# Fitting a minibinder to the toxin RelE

A phenylalanine sits on a helix of the target, the addiction module toxin RelE from Actinomycetota, in a site that mixes hydrophobic side chains with lysines and arginines. The starting design, a 64-residue minibinder, lays its third helix across this site and adds contacts from its first.

Target sequence: MLKSVFRTTQFKKDFKALLKKHYNPDKLRQAIDTLMAQDKQLLSTKYRDHQLTGSWRGYREIHIEGDWLVIYRVEKQELQLVLTRTGSHDDLF

Starting binder: MKKTAKELFERRKELFLKMLEEKAKEAGKKNVEELFKSLSEEARFDIIADLIFDAMEVAYKENQ

Here is the predicted structure of the unmutated complex.
């Protein structure tokens, strides 16, 4: 189980923009709970968790619902979930 | 003992609402509604987004 959550500056901006568009924050909370628990089965199935490549090497992506993505990484020394970006595929890529 | 998903959700909701009331009190407002009326749209969403995560962090610490 991870111990803490850190949000990048850009993630904060991304999330605020989604809130203004009336995205349901309970969906994000549920996904973060799953990430914090490191529930690999649920992450791989419901959230389609996978490694990113290229310029995003070292990061992972989950799908909350529809086209709503979260890009993250785990800092292993502190067991910290680093929330890096969120939004649609077109927003992030 | 770990909380159920429902108990954790209710705890985060309780913490979020408490933290909002504390923000209103710190600003010298009667309640959250009066606080939000005094703020720009941008400031309101800044507070909401930050408190969602603050409540989550407290709930994680309680559940460890």

All structures and binding effects described here are computed predictions, not experimental results. Each variant carries replacements in the binder and is made from, and compared with, the best design so far, called the template.

1. Arg12 to Lys is paired with Phe53 to Trp. Arg12, on helix 1, forms a salt bridge with target Asp33, while Phe53, on helix 3, fills a patch including target Val5, Phe15, Leu28, Ile32 and Leu83. The takeaway is that predicted binding deteriorates sharply. Lys12 finds no lasting partner, and Trp53 loses target Val5, Leu28 and Leu83. The larger ring may fit poorly, though either replacement could be responsible.

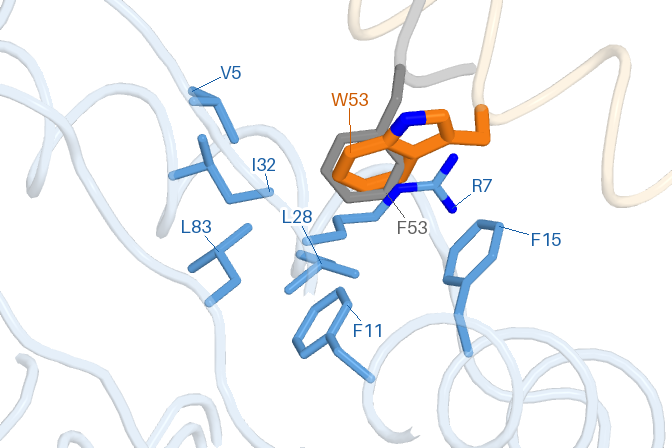
Phe53 to Trp, with the old side chain in gray, the new in orange, and target residues including Phe11, Phe15 and Ile32 in blue. The close-ups each come from a single predicted structure, whose polar contacts are dashed; the description keeps to bonds found in a majority of the models.

2. Ile48 to Val and Ile52 to Tyr both alter helix 3. Ile48 only grazes target Leu19, whereas Ile52 rests on target Phe15, Pro25 and Arg29. I'd call this pair a heavy loser for predicted binding. No reliable bound arrangement emerges, so contacts cannot explain the result; perhaps tyrosine is too bulky here.

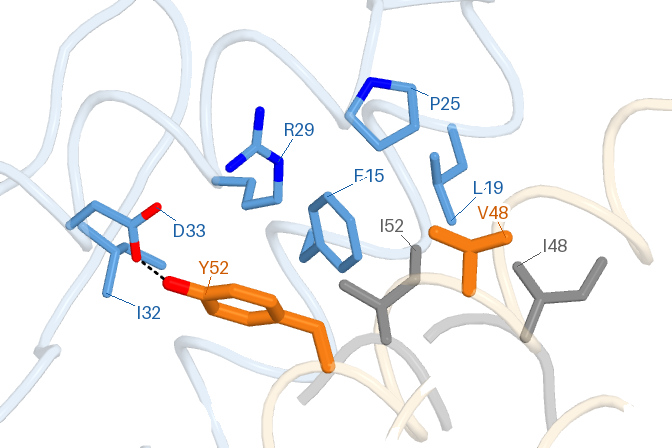
Ile52 to Tyr and Ile48 to Val, with target Phe15, Leu19, Pro25 and Arg29.

3. Arg12 to Ala and Ile52 to Ala shorten side chains that reach target Asp33 and the surface around target Phe15, respectively. The predicted effect is that binding gets much weaker. The binder cannot be placed with confidence, plausibly because it gives up a salt bridge and hydrophobic packing together.

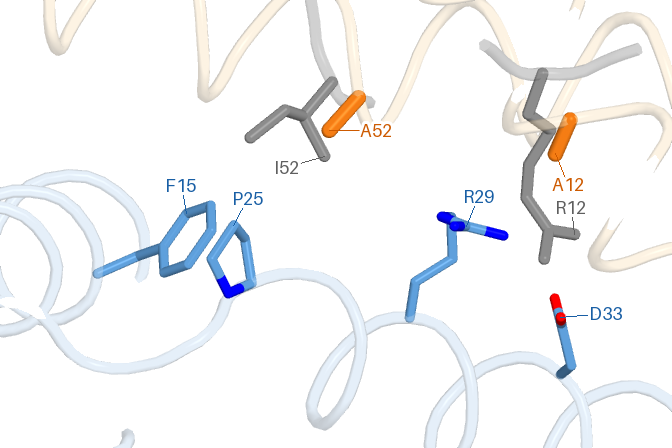
Ile52 to Ala and Arg12 to Ala, with target Phe15, Pro25, Arg29 and Asp33.

4. Arg12 to Gln accompanies Phe53 to Met. Arg12 pairs with target Asp33 but lies near the like charge of target Arg29, and Phe53 occupies the hydrophobic patch. Set against the template, this variant is a stronger predicted binder. Gln12 hydrogen-bonds to target Asp33, and Met53 lies against target Arg7, Phe15 and Ile32. Binder Lys13 gains a salt bridge to target Asp26, and binder Phe9 reaches target Arg29 and Gln30. Relief of repulsion and a more flexible side chain may both help. This variant becomes the template.

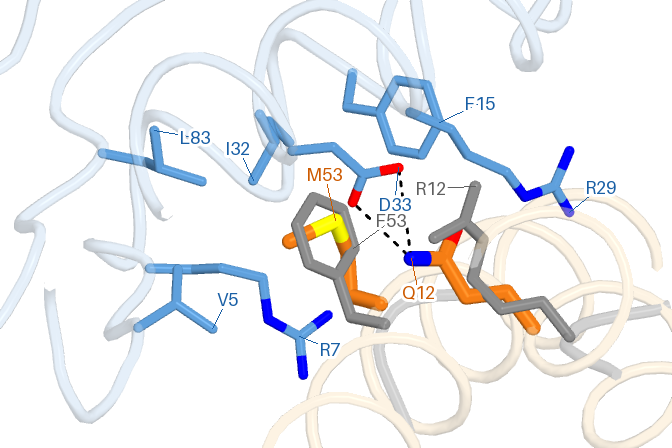
Phe53 to Met and Arg12 to Gln, with target Arg7, Phe15, Arg29, Ile32 and Asp33.

5. Met53 to Ser comes with Asp54 to Gln. Met53 touches target Arg7, Phe15 and Ile32, and Asp54 forms a salt bridge with the same arginine. The takeaway is that modelled binding deteriorates greatly. Ser53 hydrogen-bonds to target Arg7 but loses the hydrophobic partners, and Gln54 scarcely reaches the arginine. A hydrogen bond probably cannot repay the lost packing and charge pairing.

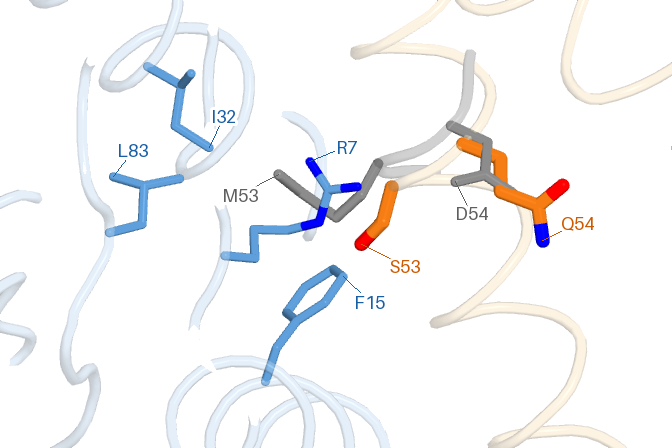
Met53 to Ser and Asp54 to Gln, with target Arg7, Phe15, Ile32 and Leu83.

6. Glu57 to Gln neutralizes a helix 3 residue that leans on Val5, in a target strand. I'd call it a winner for predicted binding. Gln57 hydrogen-bonds to the backbone of target Val5, possibly because an amide can donate a hydrogen bond where a carboxylate cannot. Binder Asp54 loses its salt bridge to target Arg7, which suggests that this pairing is dispensable. Gln57 joins the template.

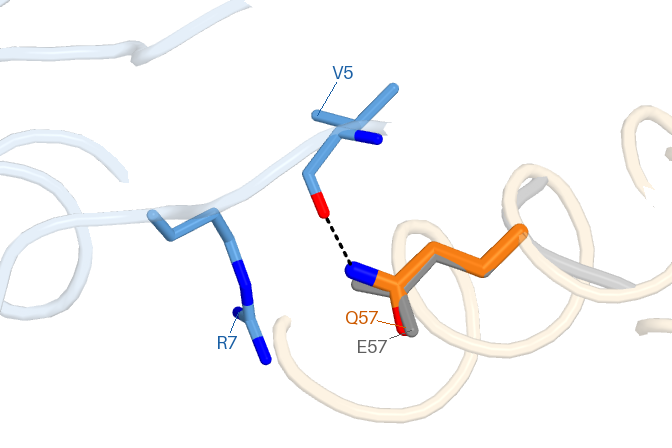
Glu57 to Gln, with target Val5 and Arg7.

7. Glu42 to Gln makes the same exchange at the other end of helix 3, where Glu42 forms salt bridges with target Lys16 and Lys20. The expected effect is that binding gets far weaker. Gln42 manages only a hydrogen bond to target Lys20. Nearby pairings also shift: binder Asp46 loses target Lys16, and binder Asp50 switches to that lysine from target Arg7. Negative charge at position 42 appears to hold this network in place.

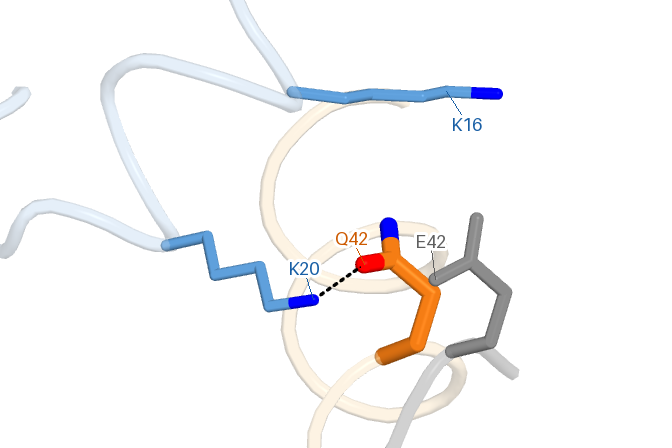
Glu42 to Gln, with target Lys16 and Lys20.

8. Ala49 to Trp enlarges a helix 3 residue whose methyl group meets target Phe15. Set against the template, this variant is predicted to be a far weaker binder. It has no trustworthy bound structure. The helix presumably passes too close to the target here to admit an indole ring.

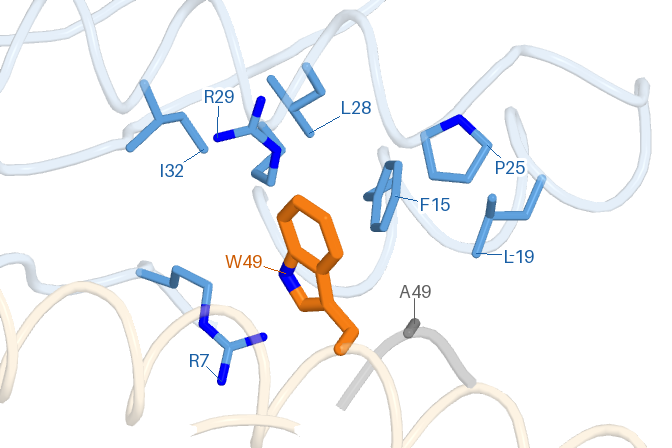
Ala49 to Trp, with target residues including Phe15, Leu19, Leu28 and Ile32.

9. Glu42 to Arg is combined with Phe45 to Glu. Glu42 pairs with target Lys16 and Lys20, while Phe45, a turn along the helix, lies across those lysines and target Leu19. The takeaway is that computed binding deteriorates severely. The binder's placement becomes uncertain. Arginine would be expected to repel the lysines, and glutamate is a poor partner for leucine, but the effects cannot be separated here.

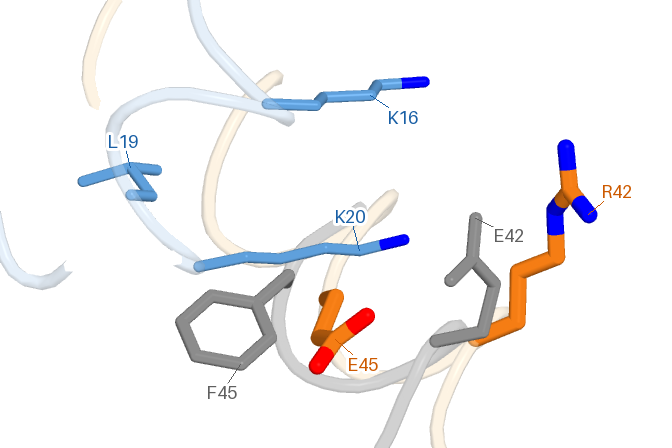
Phe45 to Glu and Glu42 to Arg, with target Lys16, Leu19 and Lys20.

10. Asp46 to Arg and Tyr60 to Arg add positive charge to helix 3. Asp46 pairs with target Lys16; Tyr60 covers target Val5, Ile32 and Met36 and hydrogen-bonds to target Asp33. I'd call the combination a loser for predicted binding, by a wide margin. No dependable complex is found. Added arginines probably suit this already basic site poorly.

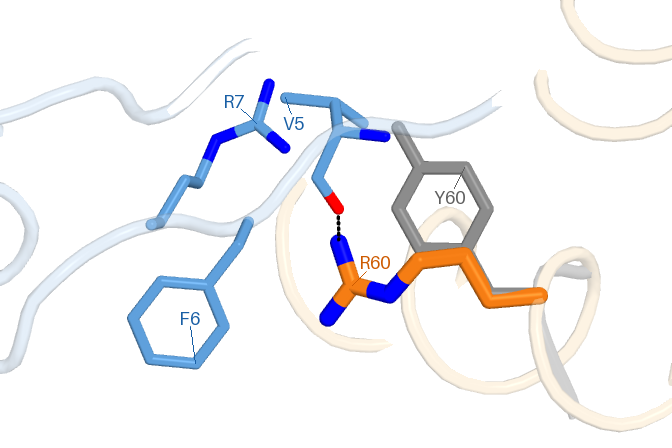
Tyr60 to Arg, with the old binder laid onto the new pose beside target Val5, Phe6 and Arg7.

11. Tyr60 to Ile exchanges the ring on target Val5, Ile32 and Met36 for a branched aliphatic group. The predicted effect is that binding gets much weaker. Ile60 keeps target Val5 and Met36 but loses target Ile32 and the hydrogen bond to target Asp33, and contacts elsewhere loosen. Hydrophobicity alone seems insufficient without tyrosine's reach or its hydroxyl.

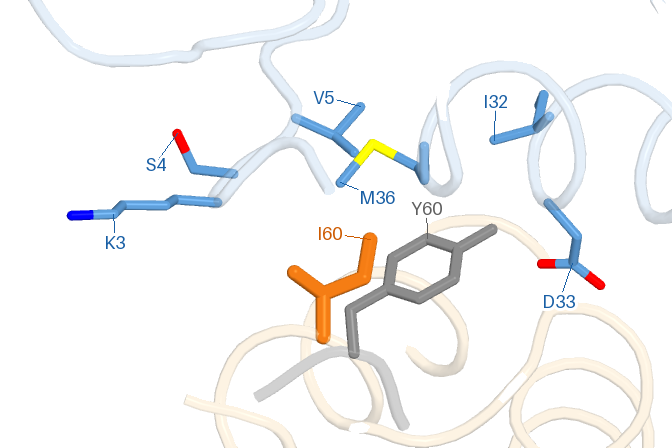
Tyr60 to Ile, with target Val5, Ile32, Asp33 and Met36.

12. Phe9 to Leu is paired with Glu42 to Asp. Phe9, on helix 1, touches target Asp26 and Arg29, and Glu42 bridges target Lys16 and Lys20. Set against the template, this variant is modelled as a stronger binder. Asp42 preserves the salt bridges, and Leu9 settles on target Arg29 and Gln30. Binder Leu8 now meets target Asp33, while binder Lys13 rests against target Asp26 and Arg29. The smaller leucine may let helix 1 sit closer, although the shorter acid could also contribute. Both replacements enter the template.

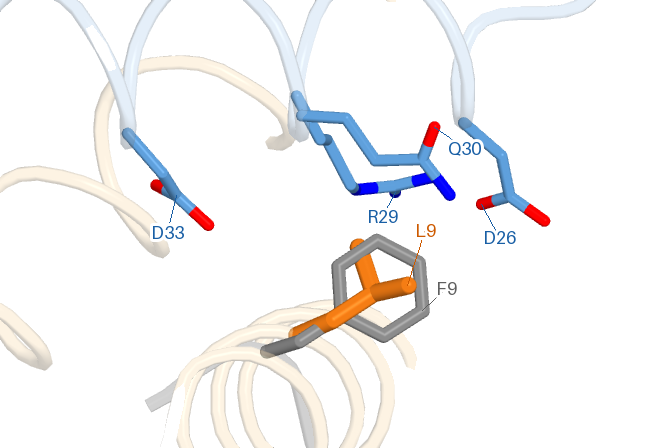
Phe9 to Leu, with target Asp26, Arg29, Gln30 and Asp33.

13. Phe45 to Tyr accompanies Gln57 to Asn. Phe45 covers target Lys16, Leu19 and Lys20; Gln57 touches target Ser4 and hydrogen-bonds to the backbone of target Val5. The takeaway is that predicted binding holds roughly steady. Tyr45 has the same partners and Asn57 retains the backbone bond, so ring and amide apparently keep their roles. The template is unchanged.

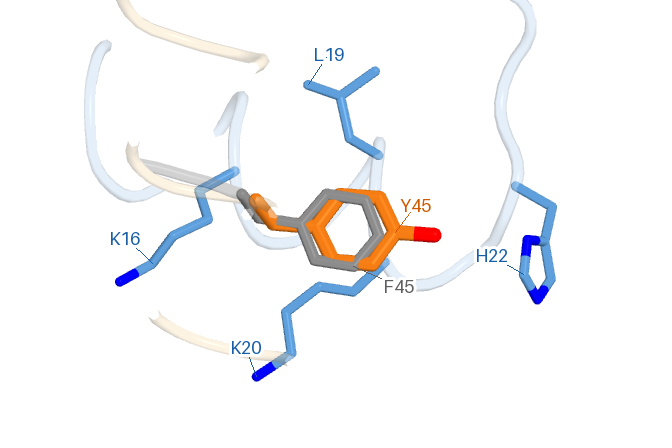
Phe45 to Tyr, with target Lys16, Leu19, Lys20 and His22.

14. Met53 to Tyr and Met56 to Trp put rings on successive turns of helix 3. Met53 contacts target Arg7, Phe11, Phe15, Ile32 and Leu83, and Met56 contacts target Arg29 and Ile32. I'd call this pair a heavy loser for computed binding. Tyr53 retains only target Arg7, Trp56 shifts onto target Phe15, Pro25 and Leu28, and binder Leu8 and Leu9 lose their contacts. The combined bulk may lever helix 1 away.

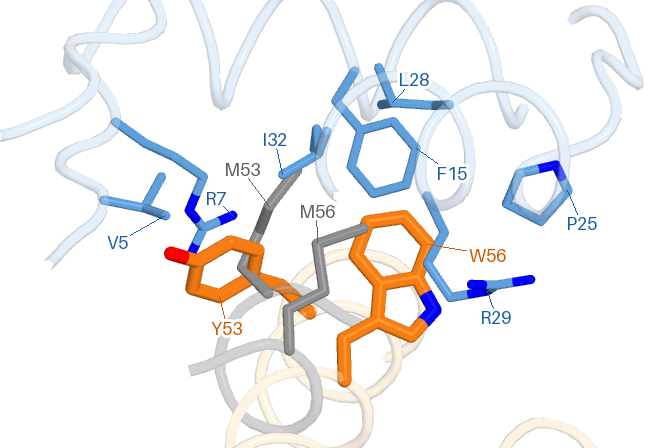
Met56 to Trp and Met53 to Tyr, with target Arg7, Phe15, Pro25, Leu28, Arg29 and Ile32.

15. Ala49 to Met places a long, flexible side chain where a methyl group meets target Phe15. The expected effect is that binding gets far weaker. As with tryptophan, no convincing complex results, which suggests that flexibility cannot make up for a lack of room.

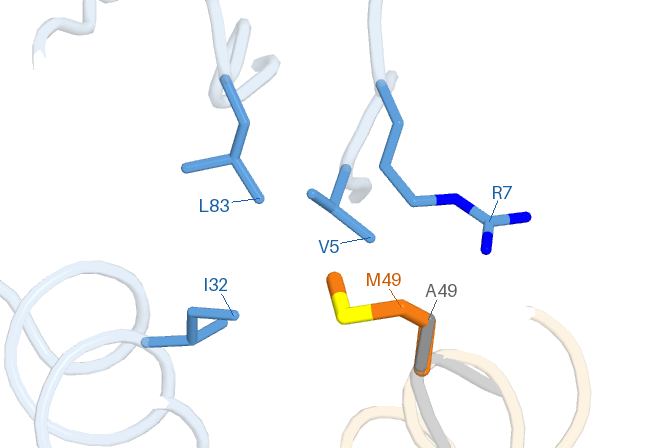
Ala49 to Met, with the old binder laid onto the new pose beside target Val5, Arg7, Ile32 and Leu83.

16. Lys2 to Glu comes with Asp42 to Ala. Lys2, in a loop, only brushes target Met1, whereas Asp42 pairs with target Lys16 and Lys20. Set against the template, this variant is a much weaker predicted binder. Glu2 makes no stable contact, Ala42 hardly reaches target Lys20, and helix 1 loses some packing. Given variant 7, the missing acid at position 42 is the likelier cause.

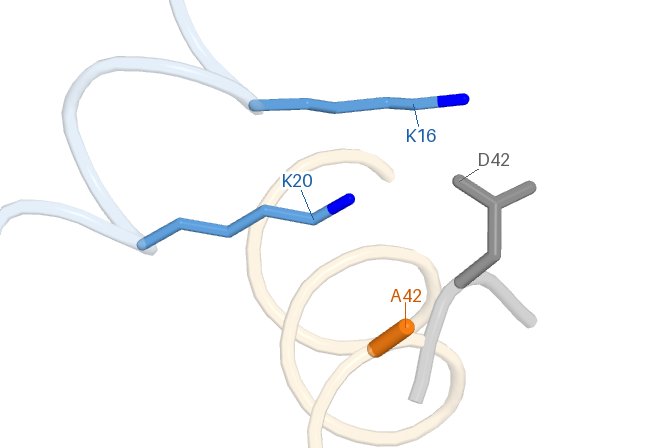
Asp42 to Ala, with target Lys16 and Lys20.

17. Leu8 to Asp and Ala49 to Val change residues that rest on target Asp33 and Phe15, respectively. The takeaway is that modelled binding deteriorates steeply. The new contacts cannot be assigned reliably. Crowding by valine would agree with the other replacements at position 49, but Asp8 may also repel target Asp33.

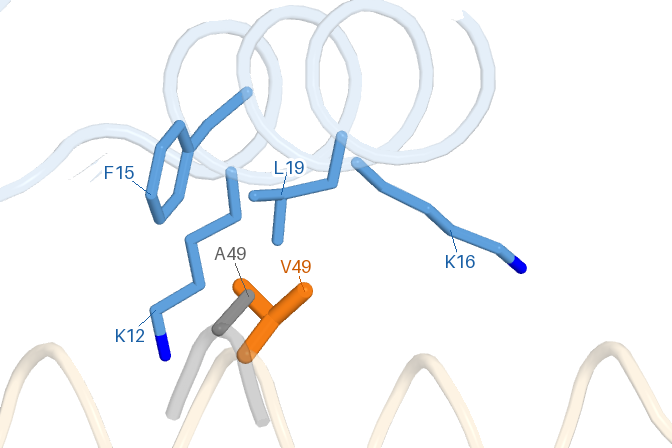
Ala49 to Val, with target Lys12, Phe15, Lys16 and Leu19.

18. Phe45 to Glu, now alone, puts an acid in place of the ring lying on target Lys16, Leu19 and Lys20. I'd call it a loser for predicted binding, and by a large margin. Glu45 still touches target Leu19 and Lys20, but loses target Lys16 and forms no salt bridge. This position probably faces the leucine and the lysines' hydrocarbon stems rather than their charged tips.

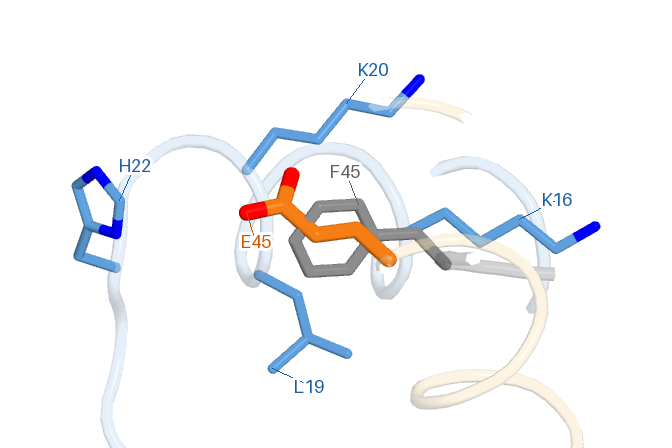
Phe45 to Glu, with target Lys16, Leu19, Lys20 and His22.

The best design overall is variant 12, which carries Phe9 to Leu, Arg12 to Gln, Glu42 to Asp, Phe53 to Met and Glu57 to Gln. Its interface is modelled with confidence, and it is predicted to bind far better than the starting design.

Final binder: MKKTAKELLERQKELFLKMLEEKAKEAGKKNVEELFKSLSEDARFDIIADLIMDAMQVAYKENQ

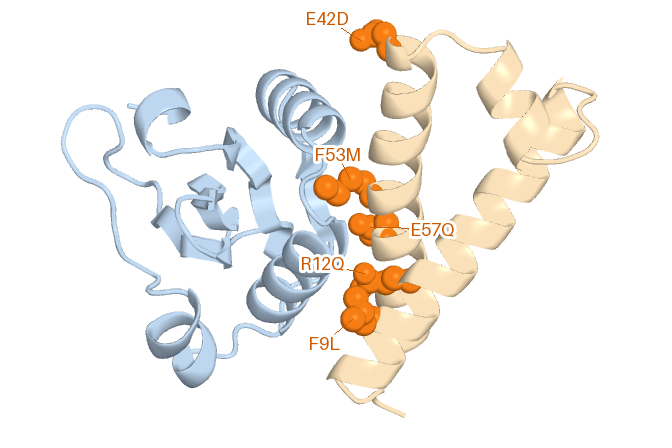
The whole final complex, with the target in pale blue, the binder in pale orange, and side chains that differ from the start as orange spheres.

Against this target, the predictions favor a third helix with a closely fitted hydrophobic center. Binder Ala49, Ile52 and Met53 gather around target Phe15, and binder Met56 covers target Arg29 and Ile32. Position 49 is best kept small. Medium-sized nonpolar side chains appear to suit positions 52, 53 and 56, although that evidence comes from paired replacements.

At one end of this helix, the predictions favor an acid at binder position 42 for target Lys16 and Lys20, supported by binder Asp46 and Asp50, and an aromatic ring at position 45. At the other, they favor a neutral amide at position 57 for the backbone of target Val5, and tyrosine at position 60 for both packing and hydrogen bonding. On helix 1, the preferred combination is binder Leu8, Leu9, Gln12 and Lys13, facing target Asp26, Arg29, Gln30 and Asp33.

The changes to avoid, by the same predictions, are crowding or hollowing out the center, removing the negative charge at position 42, adding arginines opposite the target's basic residues, and giving up the rings at positions 45 and 60.